Student: The target is the UPF0102 protein SAMN05444682_1052, with this sequence: MSKSLQTGIQGEDVAVQLLKQQGYRIRCRNWRYKNLEVDVIAEEENILVFIEVKTRAHHAYGMPYEFVDAAKQAKLIRAANQYIAANRYGGEIRFDVVSILYSRENNTYNTRLIRDAFWPD
The starting binder, a minibinder, is: DLEYEVWEAIQDNSDPIGKKLRKHPKAARKIRKLVRKLKKLLIKGGDNDEMLKILEEIRKIVEEAGGDTSEVEELFRLIRKRKKRREEEEENQ

Predicted starting complex, target first:
């Protein structure tokens, strides 16, 4: 327990802590269906949110929306469609990204929540 | 960088607008769509005048829902700053 907090904290655990601090309610983690995956599914107010967690080892250049390429975006959109059909969800959905920069020297995380990072047409 | 600053400001200012409009879900949805248009324009290096027109629409919706427009005015300020910078760059070429 304390070891996983000190030495084994994974980026996803950090992301979930951030999301909870921001008022998200976690529905599930590591959702899978066939070849489709979603790192975190949560609710913020009345919106169902599908969240991709990106862990990076170095400072990255580029705009936040560049963290998830088009192929990954398409897979996440397909995953969300499958999830909402299976759960008979008819409300609004959103796709967020949590970007995590991990420093081994400090054992610290620099996190960034990007709400509504991409969307289907 | 000014582009990054603008993107951050859109996110930071649109989140509070959405919270203020929780009791006006149709207005909140309209604003989310307009914010997406704004982000698309920024991604494409798009025209500042088009961005200002989108901000005018957002301001109108916020005003009609009874909200204060301070977050929208901050976005106006930044897009006008971006427009002025581009005009200066064109003059120096």
């Amino acid at each position: 327990m304390s070891k996983s907090l000190q030495t084994g904290i994974q980026g996803e655990d950090v992301a979930v802590q951030l999301l909870k601090q921001q008022g998200y309610r976690i529905r599930c983690r590591n959702w899978r269906y066939k070849n489709l995956e979603v790192d975190v599914i949560a609710e913020e107010e009345n919106i169902l949110v599908f969240i991709e967690v990106k862990t990076r080892a170095h400072h990255a250049y580029g705009m936040p929306y560049e963290f998830v390429d088009a192929a990954k975006q398409a897979k996440l959109i397909r995953a969300a469609n499958q999830y909402i059909a299976a759960n008979r969800y008819g409300g609004e959905i959103r796709f967020d990204v949590v970007s995590i920069l991990y420093s081994r020297e400090n054992n610290t995380y620099n996190t960034r929540l990007i709400r509504d990072a991409f969307w289907p047409d | 960088d000014l582009e990054y600053e603008v993107w951050e400001a859109i996110q930071d200012n649109s989140d509070p607008i959405g919270k203020k409009l929780r009791k006006h879900p149709k207005a909140a949805r309209k604003i989310r769509k307009l914010v997406r248009k704004l982000k698309k324009l920024l991604i494409k290096g798009g025209d500042n005048d088009e961005m200002l027109k989108i901000l005018e629409e957002i301001r109108k919706i916020v005003e009609e829902a009874g909200g204060d427009t301070s977050e929208v005015e901050e976005l106006f300020r930044l897009i006008r700053k971006r427009k002025k910078r581009r005009e200066e760059e064109e003059e120096n070429q």
Every verdict on binding here is a prediction resting on how a model scores the interface, and the structures are computed too, not measured. The first variant is K33L. K33 sits in the binder's helix 2 and has no steady contact with the target. What does the replacement do?

Tutor: The variant ranks higher than the starting design, so K33L is carried forward as the reference. L33 doesn't touch the target either. The one change is elsewhere: the binder's K40 now forms a salt bridge with the target's D121. The contacts at position 33 itself don't explain the gain.

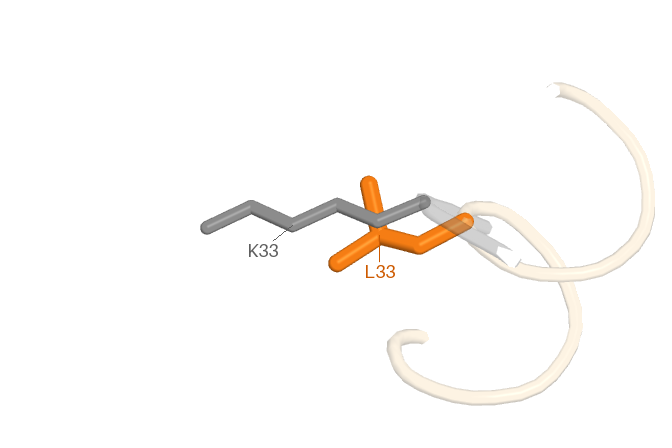
Close-up of K33L, with the old side chain in gray and the new one in orange; no target residue is near enough to be drawn in blue. In every panel, a dashed line is a polar contact in that particular model; the description keeps to bonds found in a majority of the models.

Student: On that reference, take Q11E. Q11 is in helix 1, and its side chain hydrogen-bonds to the backbone of the target's R115. Does an acid do as well there?

Tutor: No, the variant scores below the reference, and Q11 stays. E11 gives up the hydrogen bond to R115, forms a salt bridge with the target's R112 and rests against I114. The binder's E8 and D12 already pair with R112, so a third acid probably adds little to offset the lost hydrogen bond.

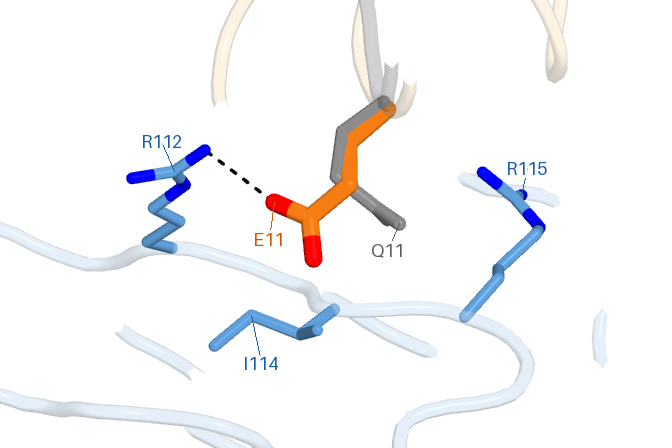
Close-up of Q11E beside the target's R112, I114 and R115.

Student: Next, four replacements together: Y4P, E8K, D12A and R32H. In helix 1, Y4 lies against the target's M63 and P64, while E8 and D12 both form salt bridges with R112. In helix 2, R32 pairs with the target's E92. What happens?

Tutor: The modelled interface deteriorates sharply, and the reference is unchanged. The model doesn't settle on a reliable placement, so the new residues' contacts can't be read. E8K probably hurts by setting a positive charge near the positive R112, but the four changes come together and none can be singled out.

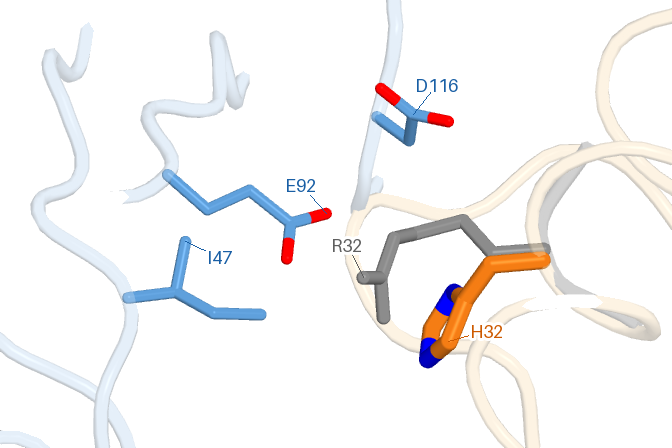
Close-up of R32H, laid onto the earlier design's pose, near the target's I47, E92 and D116.

Student: Another group: Q11F, D15N, R36V and K39T. Q11 holds the backbone of R115, and D15 forms a salt bridge with that same arginine. In helix 2, R36 pairs with the target's D116 and lies on W119, while K39 hydrogen-bonds to the backbone of R115 and D116 and also covers W119. Can uncharged side chains take over?

Tutor: This set is computed to be highly unfavorable, so it is dropped. Again there is no trustworthy pose from which to read contacts. Two salt bridges lose their charged partner on the binder's side, which is a likely part of the trouble, though the shares of the four replacements can't be separated.

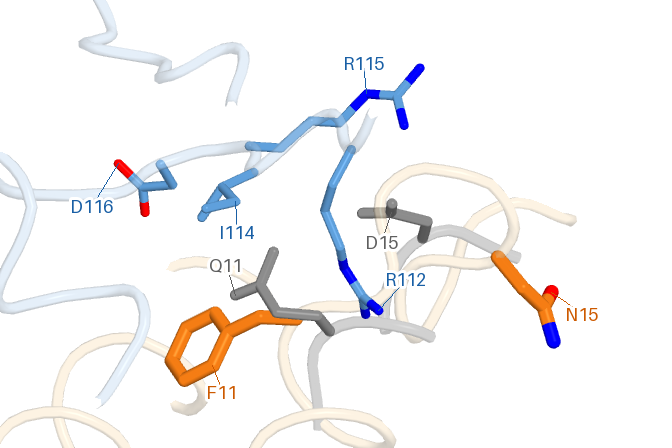
Close-up of Q11F and D15N, laid onto the earlier design's pose, near the target's R112, I114, R115 and D116.

Student: Now W7I, R32T, R36N and I43M. W7, in helix 1, covers the target's M63, P64 and Y65. R32 and R36 hold E92 and D116, and I43, in helix 2, sits against Y65. How does this variant rank?

Tutor: Far lower than the reference, which stands. The model gives no dependable placement here either. Isoleucine is much smaller than tryptophan and both arginines lose their charge, so weaker packing and lost charge pairs are plausible causes. The data don't say which matters most.

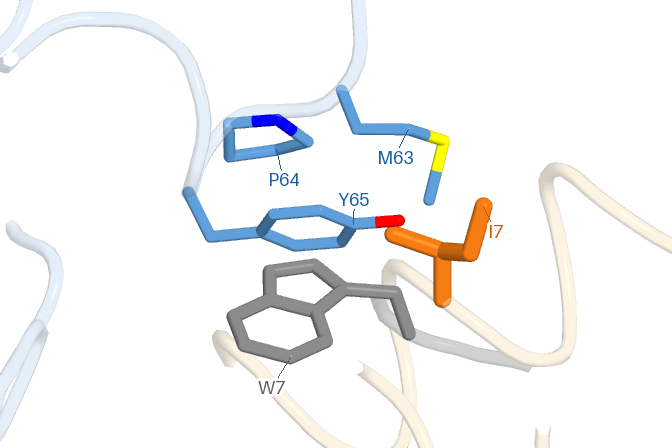
Close-up of W7I, laid onto the earlier design's pose, near the target's M63, P64 and Y65.

Student: A single replacement: D12G. D12 is in helix 1, in a salt bridge with the target's R112. Is that pair essential?

Tutor: Apparently not on its own: the variant scores level with the reference, which is kept. G12 has no side chain to reach the target, and the salt bridge disappears. E8 also pairs with R112, which may be why the loss costs so little.

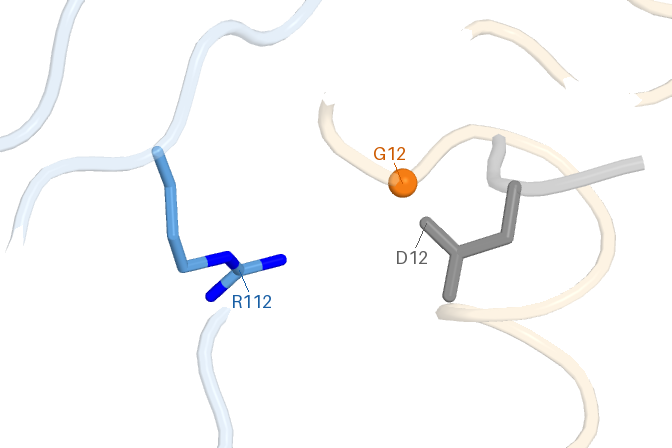
Close-up of D12G beside the target's R112.

Student: Back to position 11, with Q11D. Aspartate is shorter than glutamate. Does that help where Q11 holds the backbone of R115?

Tutor: It is predicted to impair binding, so Q11 remains. D11 behaves much like E11: it loses the hydrogen bond to R115, pairs with R112 and touches I114. Elsewhere, the binder's R32 moves against D116, and its K19 no longer sits close to the like-charged R115. With both acids falling short, a neutral side chain that can hydrogen-bond seems to suit this spot better.

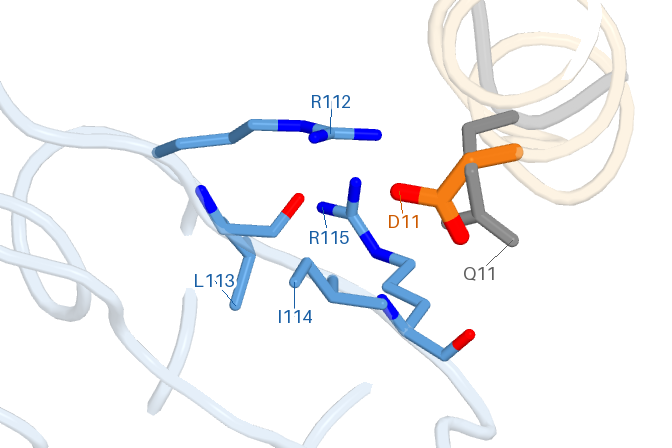
Close-up of Q11D beside the target's R112, L113, I114 and R115.

Student: What about E8I? It removes the charge that pairs with R112 and puts a greasy side chain in helix 1.

Tutor: There is no real difference in the ranking, and E8 is retained. I8 lies against R112 instead of pairing with it. Q11 gains a hydrogen bond to the backbone of the target's L113, but K40 loses its salt bridge with D121. Packing seems to make up for the lost charge pair here, without surpassing it.

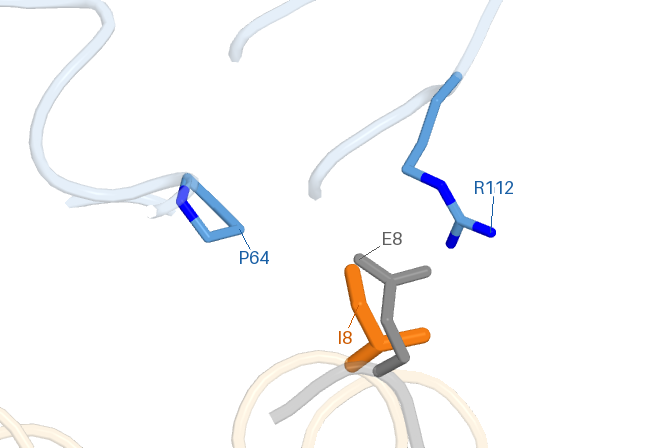
Close-up of E8I beside the target's P64 and R112.

Student: K39L comes alone. K39 hydrogen-bonds to the backbone of R115 and D116 and covers W119. Leucine could still cover the tryptophan, couldn't it?

Tutor: That isn't enough in the model: the variant ranks far lower, and K39 stays. No confident placement emerges, so L39's contacts are unknown. Leucine's side chain can't hydrogen-bond, and that loss is the likeliest reason. As a lone replacement, this points to K39 itself.

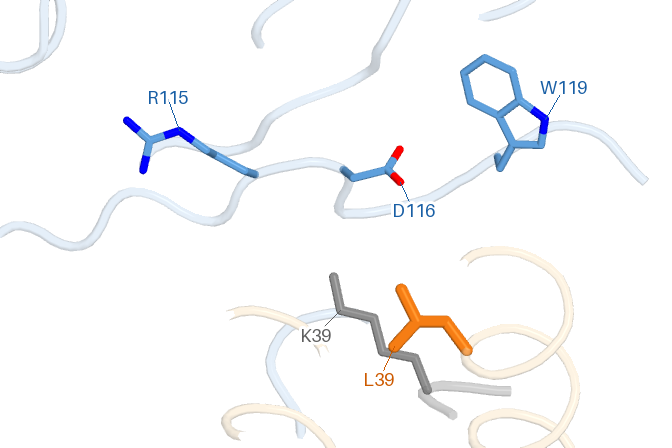
Close-up of K39L beside the target's R115, D116 and W119.

Student: Then R22K. R22 is in the loop between the helices, lying on the target's E45 and pairing with it. Is lysine equivalent?

Tutor: Nearly so: the prediction hardly moves, and the reference keeps R22. K22 still forms the salt bridge but loses the broader packing on E45. Keeping the positive charge probably preserves most of what this position offers.

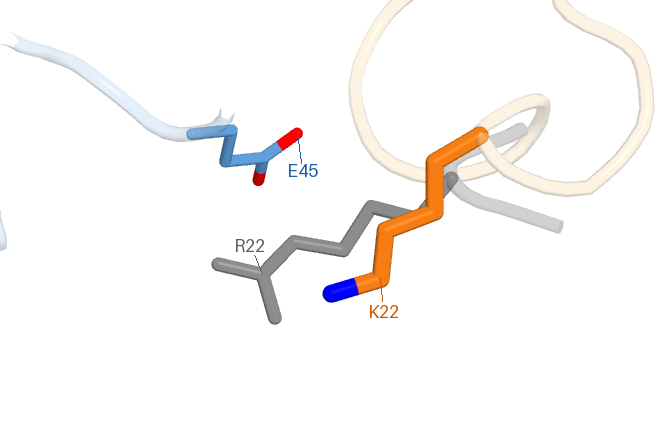
Close-up of R22K beside the target's E45.

Student: And R22Q, which removes that charge?

Tutor: This one also scores about the same, so nothing is carried forward. Q22 makes only a faint contact with E45, and the salt bridge is gone. Since the ranking holds even so, the E45 contact probably contributes little to the predicted binding.

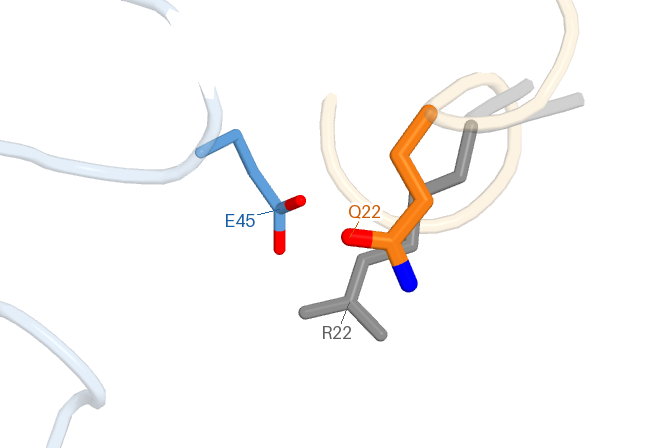
Close-up of R22Q beside the target's E45.

Student: K40R keeps the charge in helix 2. K40 pairs with the target's D121. Does arginine's larger head group add anything?

Tutor: Not measurably in the prediction: the two rank alike, and K40 stays. R40 keeps the salt bridge with D121 and also lies against W119. The charge is the shared feature, so it may be what counts here, with the extra packing adding little.

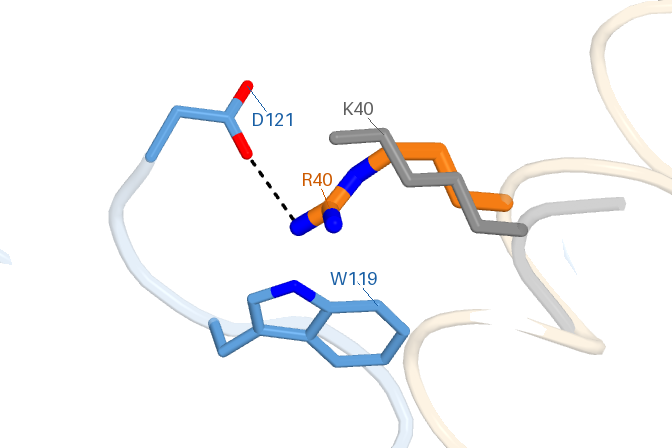
Close-up of K40R beside the target's W119 and D121.

Student: Position 8 again, now with E8F. The salt bridge with R112 goes, and an aromatic ring arrives. Is that any different from isoleucine?

Tutor: Very different: the modelled interface improves greatly, and E8F joins K33L in the new reference. F8 covers P64, R112 and I114, where I8 reached only R112. W7 now also touches W119, Q11 bonds to the backbone of L113, and R32 lies on I47, while K40 loses D121. The larger, aromatic side chain probably gains by covering more of the target's surface.

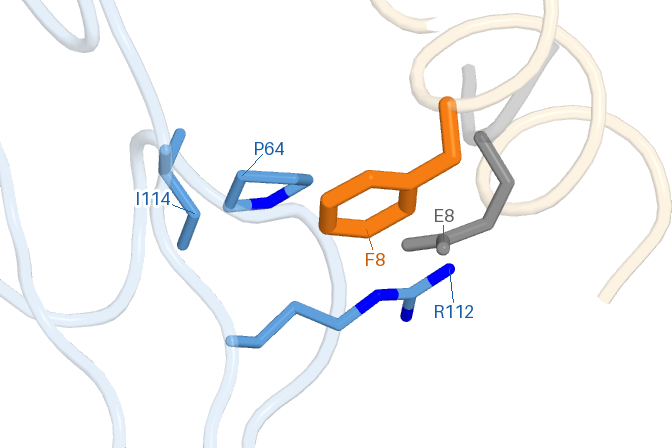
Close-up of E8F beside the target's P64, R112 and I114.

Student: On the E8F reference, four changes: Q11Y, D15W, R29N and R36Y. Q11 now holds the backbone of both L113 and R115. D15 pairs with R115, R29 in helix 2 with E92, and R36 with D116 while lying on W119. If one aromatic helps, do three more?

Tutor: The variant scores far below the reference, which is unchanged. The pose is too uncertain to show what the new residues touch. Three salt bridges lose their charged partner in the binder, a probable cost that aromatic bulk doesn't repay, but no single replacement can be blamed.

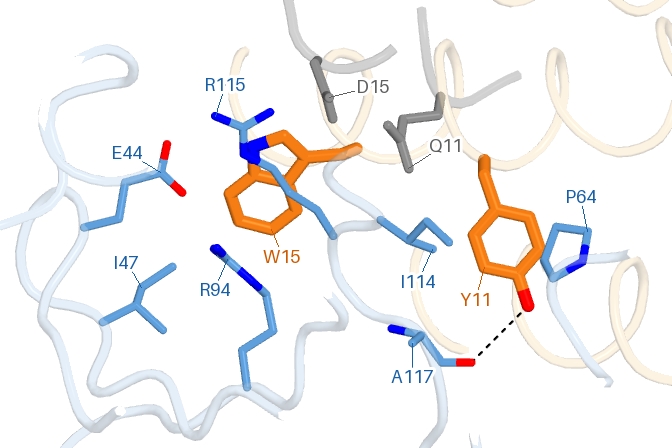
Close-up of Q11Y and D15W among target residues including I47, P64, I114 and R115.

Student: Next, D1N, P16A, G18F and L42M. D1, in the opening loop, and P16 and G18, in helix 1, have no steady target contact. L42, in helix 2, rests on M63. What can such distant changes do?

Tutor: Together they are computed to be favorable, and all four enter the reference. Residues 1, 16 and 18 still don't touch the target, and M42 makes only a slight contact with Y65. Q11 now lies on I114 and K40 regains D121, but W7 loses W119, R32 loses I47 and Q11 loses the L113 backbone. Contacts alone don't account for the gain. Proline and glycine are poor helix formers, so replacing them may steady helix 1, though the four effects can't be told apart.

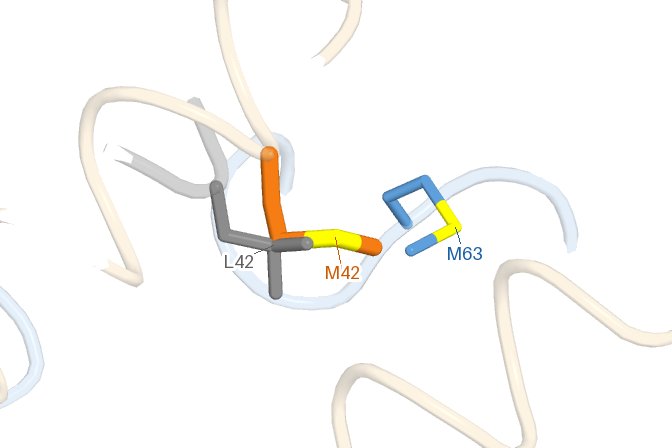
Close-up of L42M beside the target's M63.

Student: On that reference, F8M, Q11H, R22K and K39R. F8 covers P64 and R112, Q11 touches I114 and holds the backbone of R115, R22 pairs with E45, and K39 holds the backbone of R115 and D116 against W119. These look like mild swaps. Are they?

Tutor: Not by this prediction: the variant ranks far lower, and the reference stands. Yet most contacts survive. H11 even adds the backbone of L113, while K22 and R39 repeat the old contacts. M8 keeps R112 but loses P64, and R32 trades E92 for D116. These contacts don't explain so large a drop, and the four changes can't be separated.

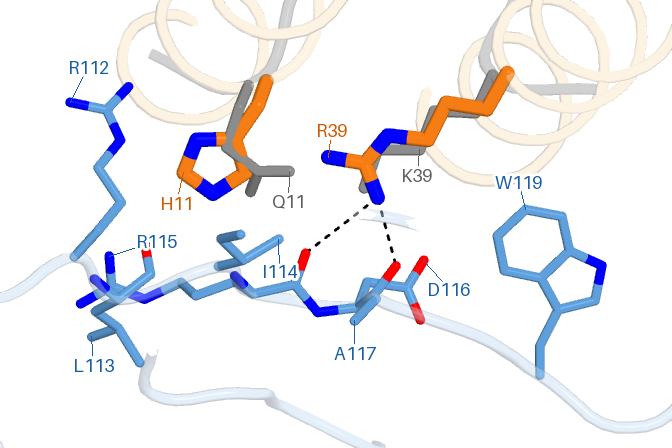
Close-up of K39R and Q11H near the target's R112, I114, R115, D116 and W119.

Student: Which design stands at the end?

Tutor: The reference carrying K33L, E8F, D1N, P16A, G18F and L42M, which is predicted to be far better than the start. Its sequence is: NLEYEVWFAIQDNSDAIFKKLRKHPKAARKIRLLVRKLKKLMIKGGDNDEMLKILEEIRKIVEEAGGDTSEVEELFRLIRKRKKRREEEEENQ

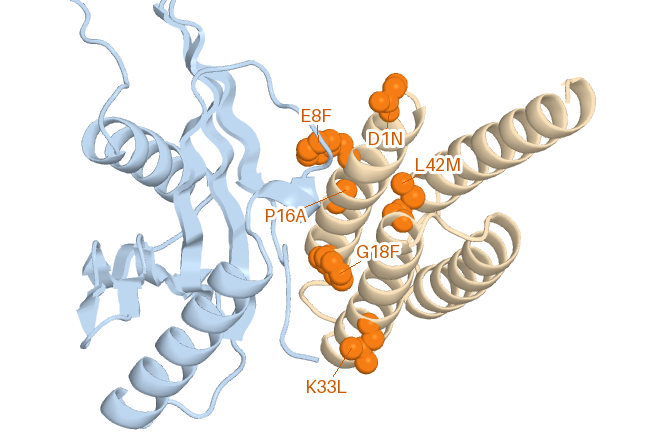
The whole final complex, with the target in pale blue, the binder in pale orange and the side chains that differ from the start as orange spheres.

Student: So what does this target want from a binder?

Tutor: The predictions favor a large aromatic at position 8, over P64 and R112. Isoleucine merely matches the original glutamate there, and lysine and methionine appear only in groups that fail. Position 11 favors a neutral side chain that hydrogen-bonds to the backbone of R115, and acids are best avoided. Position 39 favors lysine, which bonds to the backbone of R115 and D116 and covers W119; leucine alone is predicted to be very harmful.

Other positions carry more doubt. W7 and I43 cover the patch around Y65, D15 pairs with R115, and R32 and R36 pair with E92 and D116. Keeping their bulk or charge looks prudent, but they are changed only in groups. Positions 12, 22 and 40 tolerate the single replacements tried, so they offer some freedom. Avoid replacing several contact residues at once: each such group ranks far lower. Finally, residues away from the target can matter too, as K33L suggests, even when contacts don't show why.